The target is a DUF86 domain-containing protein from Pseudomonadota, possibly a single domain of it, and the binder is a nanobody (VHH).

Target sequence: MKRAELRIPEYIAHILEAIGRIAQYTEAMDEESFLRNILVQDAVIRNIEVIGEAACNIERASPAFIADHHGTPWSTMIAMRNRVSHGYMTINFSLVWKTLQNDLPALAKPIRALRDHG

Starting nanobody sequence: QVQLVETGGGLVQPGGSLKLSCAASGSISSFDAMGWYRQAPGKQRELVATMFSGGTIISEDSVKGRFTISRDNAKNTVYLQMNSLKPEDTAVYYCNALDIDDTITHYWGQGTQVTVSS

A model of the two together, with the target as the first chain:
């Protein structure tokens, strides 16, 4: 086992915790309150970046792991990060909110399966 | 069948202390996070503090240094020690438990009233 591959369980745990942080920050909100709350917006963006970077780290550590788990939405996680990575001038927080409602819950089952079987 | 039962609310003078307790029972033996939200009259529910299964704690800035969250994982119970209470802490306090499985699920308690008044 390559040294970099030993860290894959850590990266999976980072994804799960980032999902949980976003869930706890935004549970009591609707879109209107999210759009008004700069602190929560910043916390959400940070954790979206963590999700995408952890996915990239897994890919770097083991392209074979990615190939063996092609049912996991790796490209979705990377796309989520790209929506927030173009700097402050391009972040569309209504799109971020939609991402939280549509894409984030869809990650739960696949990522939990990686932790339990990986 | 998950039930969360809060105890420990009440009336206290400014500067006083209370300890909230929330015990979880039912089909889930461990949660990804357990924590506390509060809702003051006329305001949206807000996160107060949460503790993740790995030990990470998130708390709202206005309660840092005054409120301490802790968990007893064997009892599936979360606590909130509230010190130096202020009138602006008056709210219904809700226990929340987060489960990340097939999707992202929040479980809620019934709420317990905390009133800080002279």
């Amino acid at each position: 086992m390559k040294r970099a591959e030993l860290r894959i369980p850590e990266y999976i745990a980072h994804i799960l915790e980032a999902i949980g942080r976003i869930a706890q920050y935004t549970e009591a909100m609707d879109e209107e309150s999210f759009l008004r709350n700069i602190l929560v917006q910043d916390a959400v963006i940070r954790n979206i970046e963590v999700i995408g970077e952890a996915a990239c780290n897994i890919e770097r550590a083991s392209p074979a792991f990615i190939a063996d788990h092609h049912g996991t939405p790796w490209s979705t996680m990377i796309a989520m990060r790209n929506r927030v990575s173009h700097g402050y001038m391009t972040i569309n927080f209504s799109l971020v909110w939609k991402t939280l409602q549509n894409d984030l819950p869809a990650l739960a089952k696949p990522i939990r399966a990686l932790r339990d079987h990986g | 069948q998950v039930q969360l039962v809060e105890t420990g609310g009440g009336l206290v003078q400014p500067g006083g202390s209370l300890k909230l307790s929330c015990a979880a029972s039912g089909s889930i033996s461990s949660f990804d996070a357990m924590g506390w939200y509060r809702q003051a009259p006329g305001k949206q529910r807000e996160l107060v503090a949460t503790m993740f299964s790995g030990g990470t704690i998130i708390s709202e800035d206005s309660v840092k240094g005054r409120f301490t969250i802790s968990r007893d994982n064997a009892k599936n119970t979360v606590y909130l020690q509230m010190n130096s209470l202020k009138p602006e802490d008056t709210a219904v306090y809700y226990c929340n438990a987060l489960d990340i499985d097939d999707t992202i699920t929040h479980y809620w308690g019934q709420g317990t009233q905390v009133t800080v008044s002279s």

The site is mostly helical. It comprises target residues from Leu16 to Arg36, among them Glu17, Gly20, Arg21, Gln24, Tyr25 and Glu27, and a second stretch contributing Leu104, Pro105, Ala108, Lys109, Arg112 and Arg115. Residues are numbered sequentially along each chain, without an antibody numbering scheme. All structures and binding effects described here are inferred by computation rather than observed. Each design is made from, and compared with, the best one so far, called the template.

Design 1 introduces F52Y in CDR2, where Phe52 lies against target Gly20 and Arg21. The mutation is predicted to be strongly deleterious, and no reliable binding mode emerges. Glycine leaves a flat patch on a helix that suits an aromatic ring, and the added hydroxyl may find neither room nor a partner there.

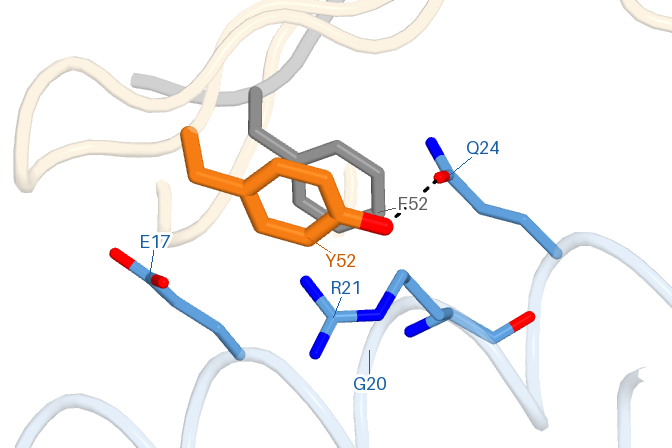
F52Y is shown near target Glu17, Gly20, Arg21 and Gln24, with the old side chain in gray, the new one in orange and target residues in blue. Only one of the repeated predictions is pictured each time, with dashes for its possible hydrogen bonds; only those that persist from model to model count as bonds in the text.

Design 2 combines F52W with I100P in CDR3. Ile100 contacts target Ile19 and Ala108, and its backbone hydrogen-bonds to target Arg112. The design ranks far lower and cannot be placed with confidence. Tryptophan may be too large, or proline may distort the loop, but the two effects cannot be separated.

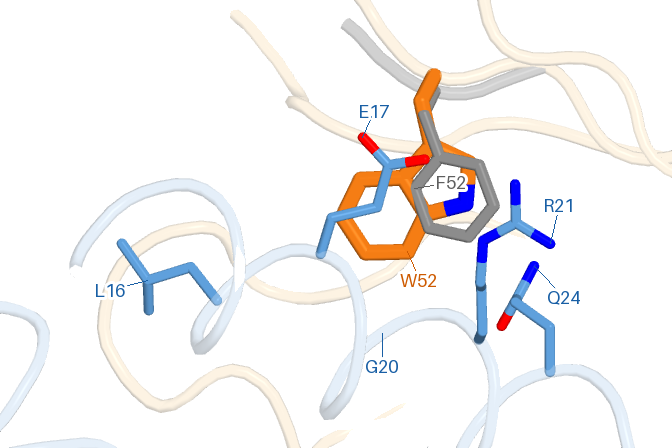
F52W is laid onto the earlier design's pose, near target Glu17, Gly20, Arg21 and Gln24.

Design 3 carries D102W and I104L, both in CDR3. Asp102 only grazes target Pro105, Ala108 and Lys109, whereas Ile104 rests on target Ile19, Leu104 and Pro105. The calculation strongly disfavors the pair, and the pose is uncertain. Either a bulky ring replacing an acid near lysine or altered branching at the hydrophobic patch could be responsible.

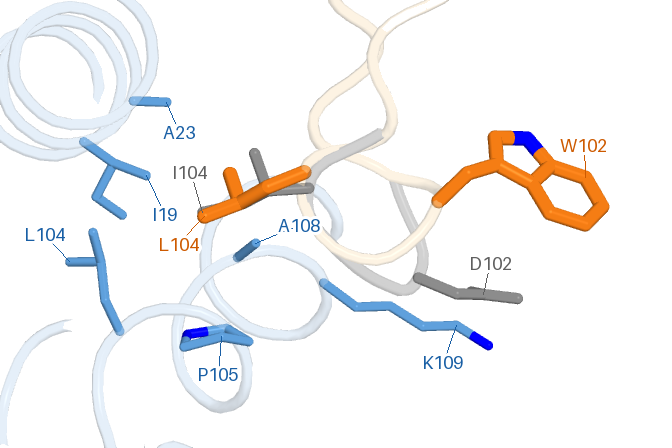
I104L and D102W are shown with target Ile19, Leu104, Pro105, Ala108 and Lys109.

Design 4 makes A33V in CDR1, where Ala33 has only slight contact with target Gln24. By the model, it is much less likely to bind. Val33 remains marginal to the interface, but binder Tyr37 loses its hydrogen bond to the target Gln24 backbone and binder Ile58 leaves target Tyr25. New salt bridges form elsewhere, so the larger side chain may shift the binder into a poorer fit overall.

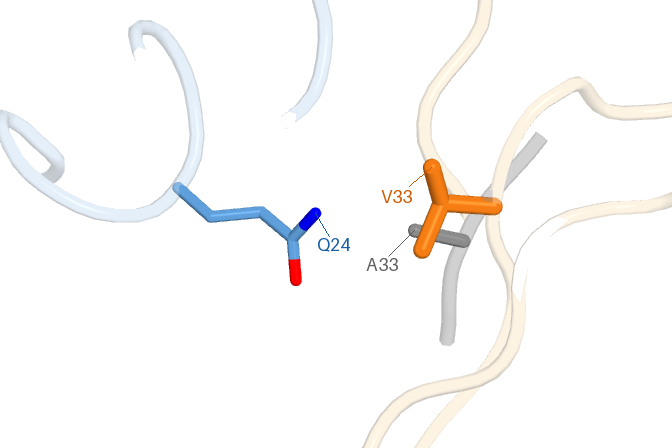
A33V is shown beside target Gln24.

Design 5 tests D32Y in CDR1, where Asp32 sits at the edge of contact with target Arg112 and Arg115. It ranks far lower, with no dependable pose. An acid plausibly complements these arginines even without close contact, while tyrosine removes the charge and adds bulk.

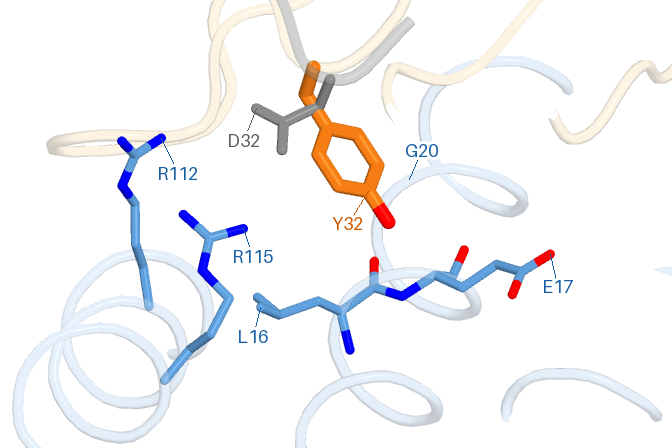
D32Y is shown with target Leu16, Glu17, Arg112 and Arg115.

Design 6 pairs I58L in CDR2 with I100L. Ile58 lies on target Arg21 and Tyr25, and Ile100 on target Ile19 and Ala108. The design is favored by the calculation and becomes the template. Leu58 keeps the same partners, while Leu100 contacts target Leu16, Ile19 and Gly20 and retains the backbone hydrogen bond to target Arg112. Branching farther from the backbone may let Leu100 reach more of this nonpolar surface, although neither mutation is tested alone.

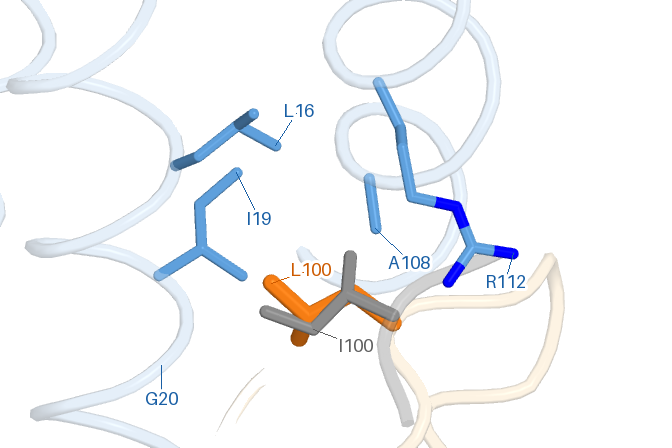
I100L is shown with target Leu16, Ile19, Gly20, Ala108 and Arg112.

Design 7 combines T56S in CDR2 with the reversion L58I. Thr56 both hydrogen-bonds to and packs against target Glu17, and Leu58 covers target Arg21 and Tyr25. The design ranks higher, and both mutations enter the template. Ser56 keeps the hydrogen bond without the packing, Ile58 keeps the same partners, and binder His106 gains a hydrogen bond to target Glu27. The threonine methyl thus appears dispensable, but the gain cannot be assigned to either mutation. Leu100 is now the only change retained from design 6.

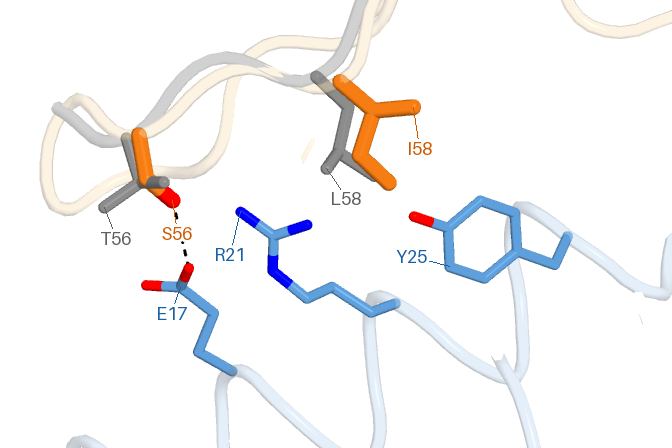
L58I and T56S are shown with target Glu17, Arg21 and Tyr25.

Design 8 introduces D99A and D101E in CDR3. In this template, Asp99 forms a salt bridge with target Arg112, and Asp101 only brushes target Pro105, Ala108, Lys109 and Arg112. The pair is predicted to be neutral and is not kept. Ala99 has no persistent contact, while Glu101 makes a backbone-to-backbone hydrogen bond with target Lys109, and binder Leu100 and Ile104 gain contact with target Ile19. The salt bridge may be worth little, or these gains may offset its loss.

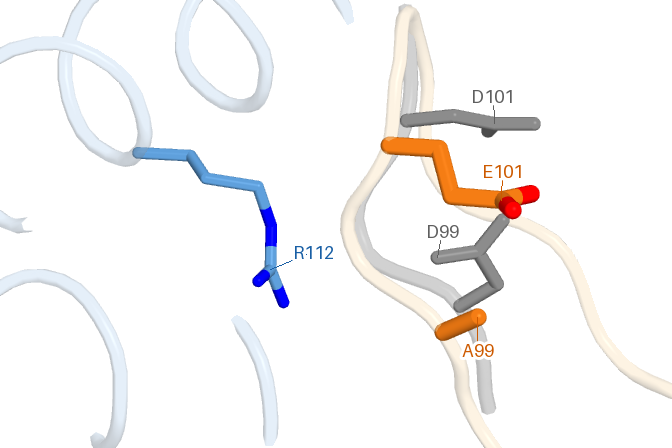
D101E and D99A are shown with target Arg112.

Design 9 carries D32W and I58V. Asp32 now forms salt bridges with target Arg112 and Arg115, and Ile58 spans target Arg21 and Tyr25. The design is much less likely to bind, by the model. Trp32 settles on target Leu16 and Glu17 in place of the salt bridges, and the shorter Val58 reaches only target Tyr25. The result agrees with D32Y in suggesting that a small acid suits position 32, though valine may share the cost.

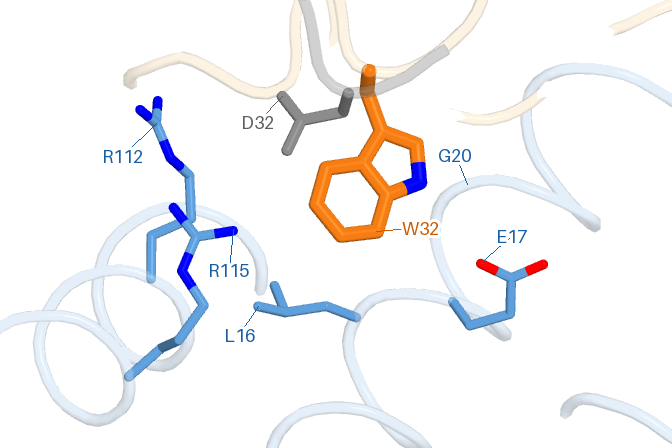
D32W is shown with target Leu16, Glu17, Arg112 and Arg115.

Design 10 makes I104S, replacing a side chain that sits on target Leu104, Pro105 and Ala108. The calculation disfavors it. Ser104 makes only glancing contact with target Pro105 and Ala108, and binder Leu100 loses target Leu16. A small polar residue probably leaves this hydrophobic patch poorly covered.

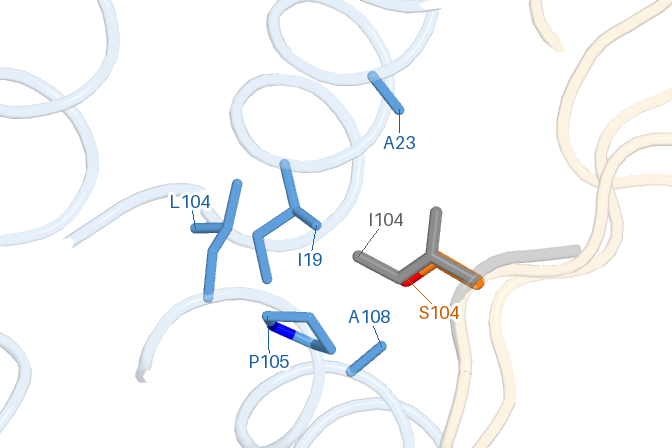
I104S is shown with target Ile19, Leu104, Pro105 and Ala108.

Design 11 combines F52L with D99T. Phe52 covers target Gly20, Arg21 and Gln24, and Asp99 pairs with target Arg112. The combination is predicted to be strongly deleterious. Leu52 contacts target Glu17, Gly20 and Arg21 but not Gln24, Thr99 has no stable partner, and binder Asn96 loses its hydrogen bond to target Gln24. A poorer fit around that glutamine may contribute, but this design alone cannot apportion the loss.

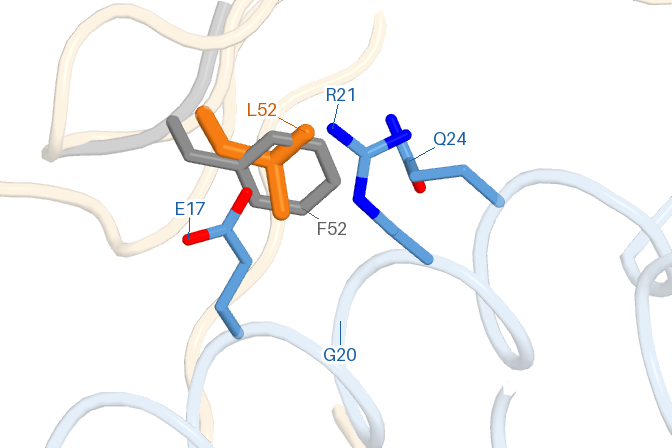
F52L is shown with target Glu17, Gly20, Arg21 and Gln24.

Design 12 tests I58D with D99E, altering the packing on target Arg21 and Tyr25 and the salt bridge to target Arg112, respectively. It ranks about level with the template, which stays in place. Asp58 forms a salt bridge with target Arg21 and both hydrogen-bonds to and packs against target Tyr25, while Glu99 loses steady contact despite keeping the charge. Polar interactions can apparently stand in for hydrophobic ones at position 58.

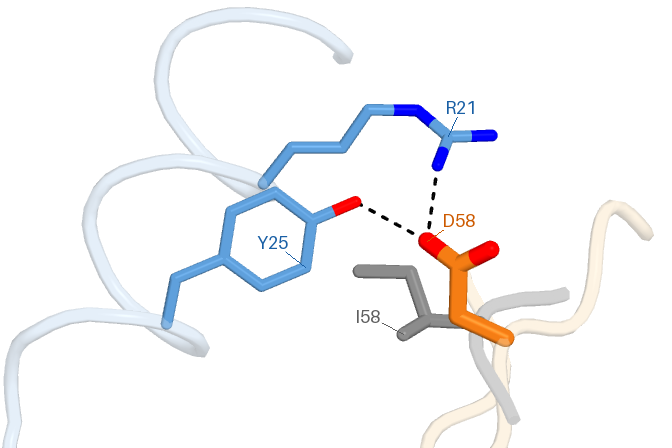
I58D is shown with target Arg21 and Tyr25.

Design 13 introduces F52I at the ring that covers target Gly20, Arg21 and Gln24. The calculation strongly disfavors it and yields no trustworthy pose. Hydrophobicity alone seems insufficient, perhaps because a β-branched side chain cannot lie flat against the helix.

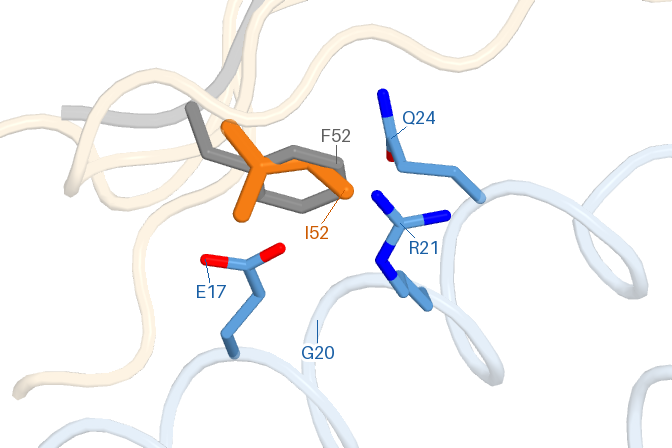
F52I is laid onto the earlier design's pose, near target Glu17, Gly20, Arg21 and Gln24.

Design 14 pairs S53L in CDR2 with I104A. Ser53 scarcely reaches target Arg115, whereas Ile104 contacts target Leu104, Pro105 and Ala108. The design ranks far lower. Neither new residue maintains contact with the target. As with I104S, shortening position 104 probably uncovers the hydrophobic patch, and Leu53 may add a penalty of its own.

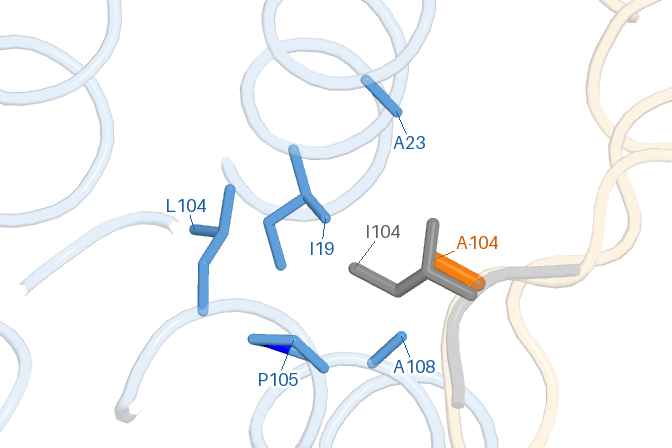
I104A is shown with target Ile19, Leu104, Pro105 and Ala108.

Design 15 makes F52L alone, again removing the ring from target Gly20, Arg21 and Gln24. By the model, it is less likely to bind. Leu52 once more trades target Gln24 for Glu17, and probably covers the helix less well than a flat ring does. The drop is smaller than in design 11, suggesting that D99T adds a cost in that background.

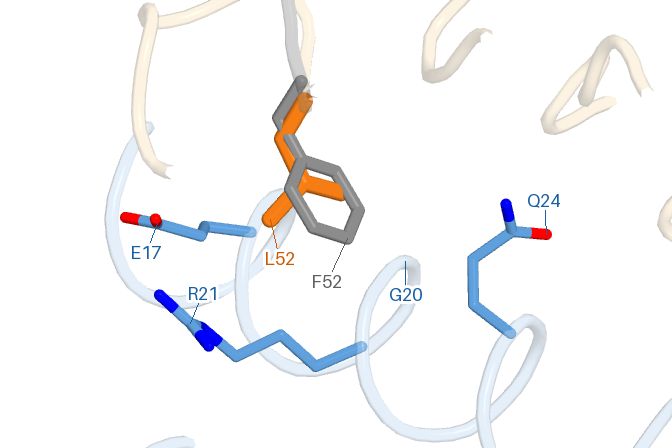
The single mutation F52L is shown with target Glu17, Gly20, Arg21 and Gln24.

Design 16 tests L100W. Leu100 fits against target Leu16, Gly20 and Ala108, with a backbone hydrogen bond to target Arg112. The mutation is predicted to be strongly deleterious, and the binding mode becomes uncertain. A space that accepts isoleucine or leucine is probably too tight for an indole.

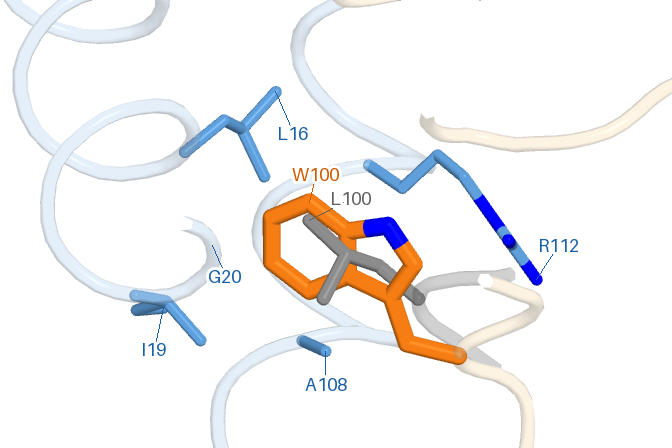
L100W is shown with target Leu16, Ile19, Gly20, Ala108 and Arg112.

Design 17 makes T50S in CDR2, where Thr50 hydrogen-bonds to and packs against target Gln24. The calculation is indifferent to it, and the template is unchanged. Ser50 keeps the hydrogen bond, although both this position and binder Leu47 lose their packing on target Gln24. Those packing contacts therefore seem to contribute little.

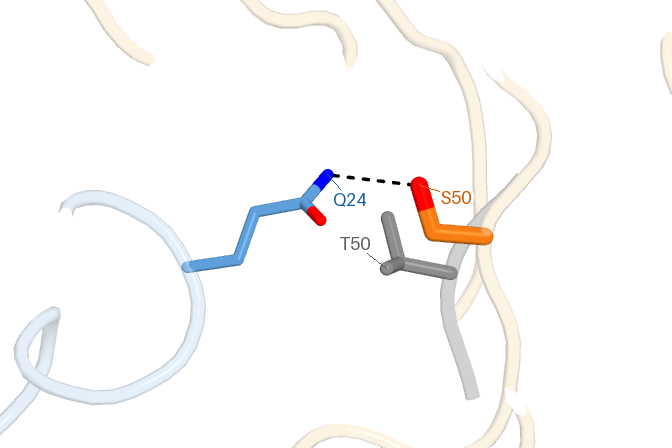
T50S is shown beside target Gln24.

Design 18 combines M34V in CDR1 with D99R. Met34 has no lasting contact with the target, and Asp99 pairs with target Arg112. The design is predicted to be neutral and is not carried forward. Neither Val34 nor Arg99 engages the target steadily. Tolerance of a charge reversal suggests that this salt bridge is not essential, though position 99 is never varied alone.

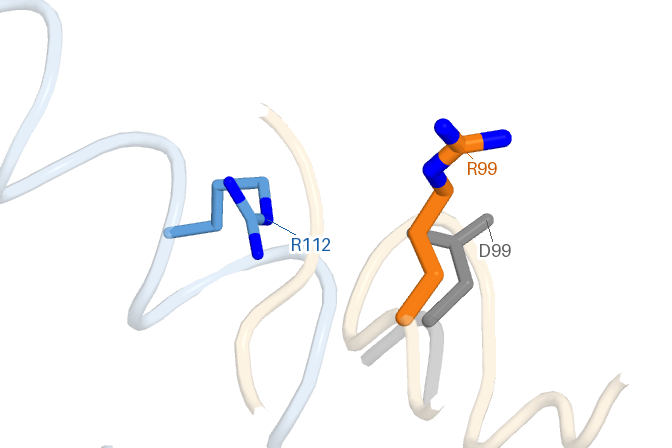
D99R is shown with target Arg112.

Design 19 introduces D101A, where Asp101 makes only light contact with target Pro105, Ala108, Lys109 and Arg112. By the model, it is more likely to bind, and it becomes the template. Ala101 packs against target Arg112, and binder Leu100 and Ile104 gain contact with target Ile19. Removing a carboxylate that forms no salt bridge may let the loop sit closer at a lower desolvation cost. The Ile19 contacts also appear in the neutral design 8, so they are unlikely to be the whole explanation.

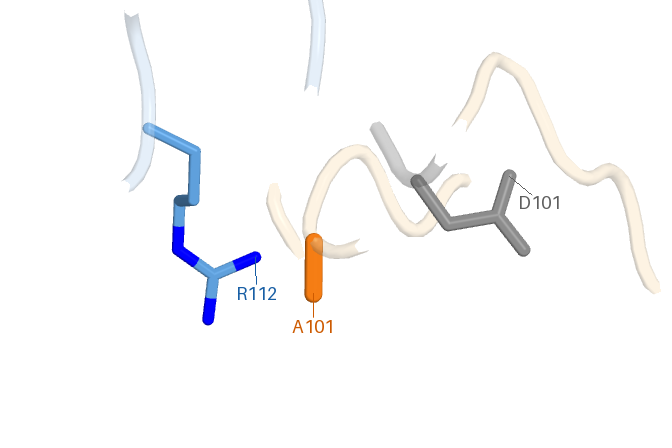
D101A is shown with target Arg112.

Design 19 is the best overall. It differs from the starting nanobody by T56S, I100L and D101A, ranks far higher, and has a confidently predicted interface.

Final nanobody sequence: QVQLVETGGGLVQPGGSLKLSCAASGSISSFDAMGWYRQAPGKQRELVATMFSGGSIISEDSVKGRFTISRDNAKNTVYLQMNSLKPEDTAVYYCNALDLADTITHYWGQGTQVTVSS

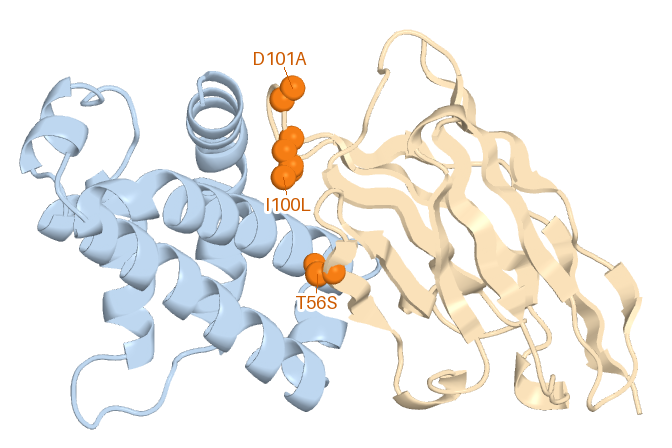
The final complex is shown with the target in pale blue, the binder in pale orange and the side chains that differ from the start as orange spheres.

The predictions favor a binder that lays phenylalanine at position 52 over target Gly20 and Arg21, and covers the nonpolar surface around target Leu16, Ile19, Leu104, Pro105 and Ala108 with medium-sized aliphatic residues, Leu100 and Ile104. They also favor Asp32 facing target Arg112 and Arg115, and alanine at binder positions 33 and 101. In the modelled complex, target Gln24 is a polar hub, hydrogen-bonded by binder Tyr37, Thr50, Asn96 and His106 and flanked by binder Leu98, although of these only position 50 is varied. Serine or threonine serves there, and binder Ser56 suffices for the hydrogen bond to target Glu17. Binder position 58 accepts isoleucine, leucine or aspartate against target Arg21 and Tyr25, and position 99 appears fairly permissive. The calculations argue against replacing binder Phe52 with any residue tried, placing large aromatics at positions 32 or 100, enlarging Ala33 to valine, or shrinking Ile104.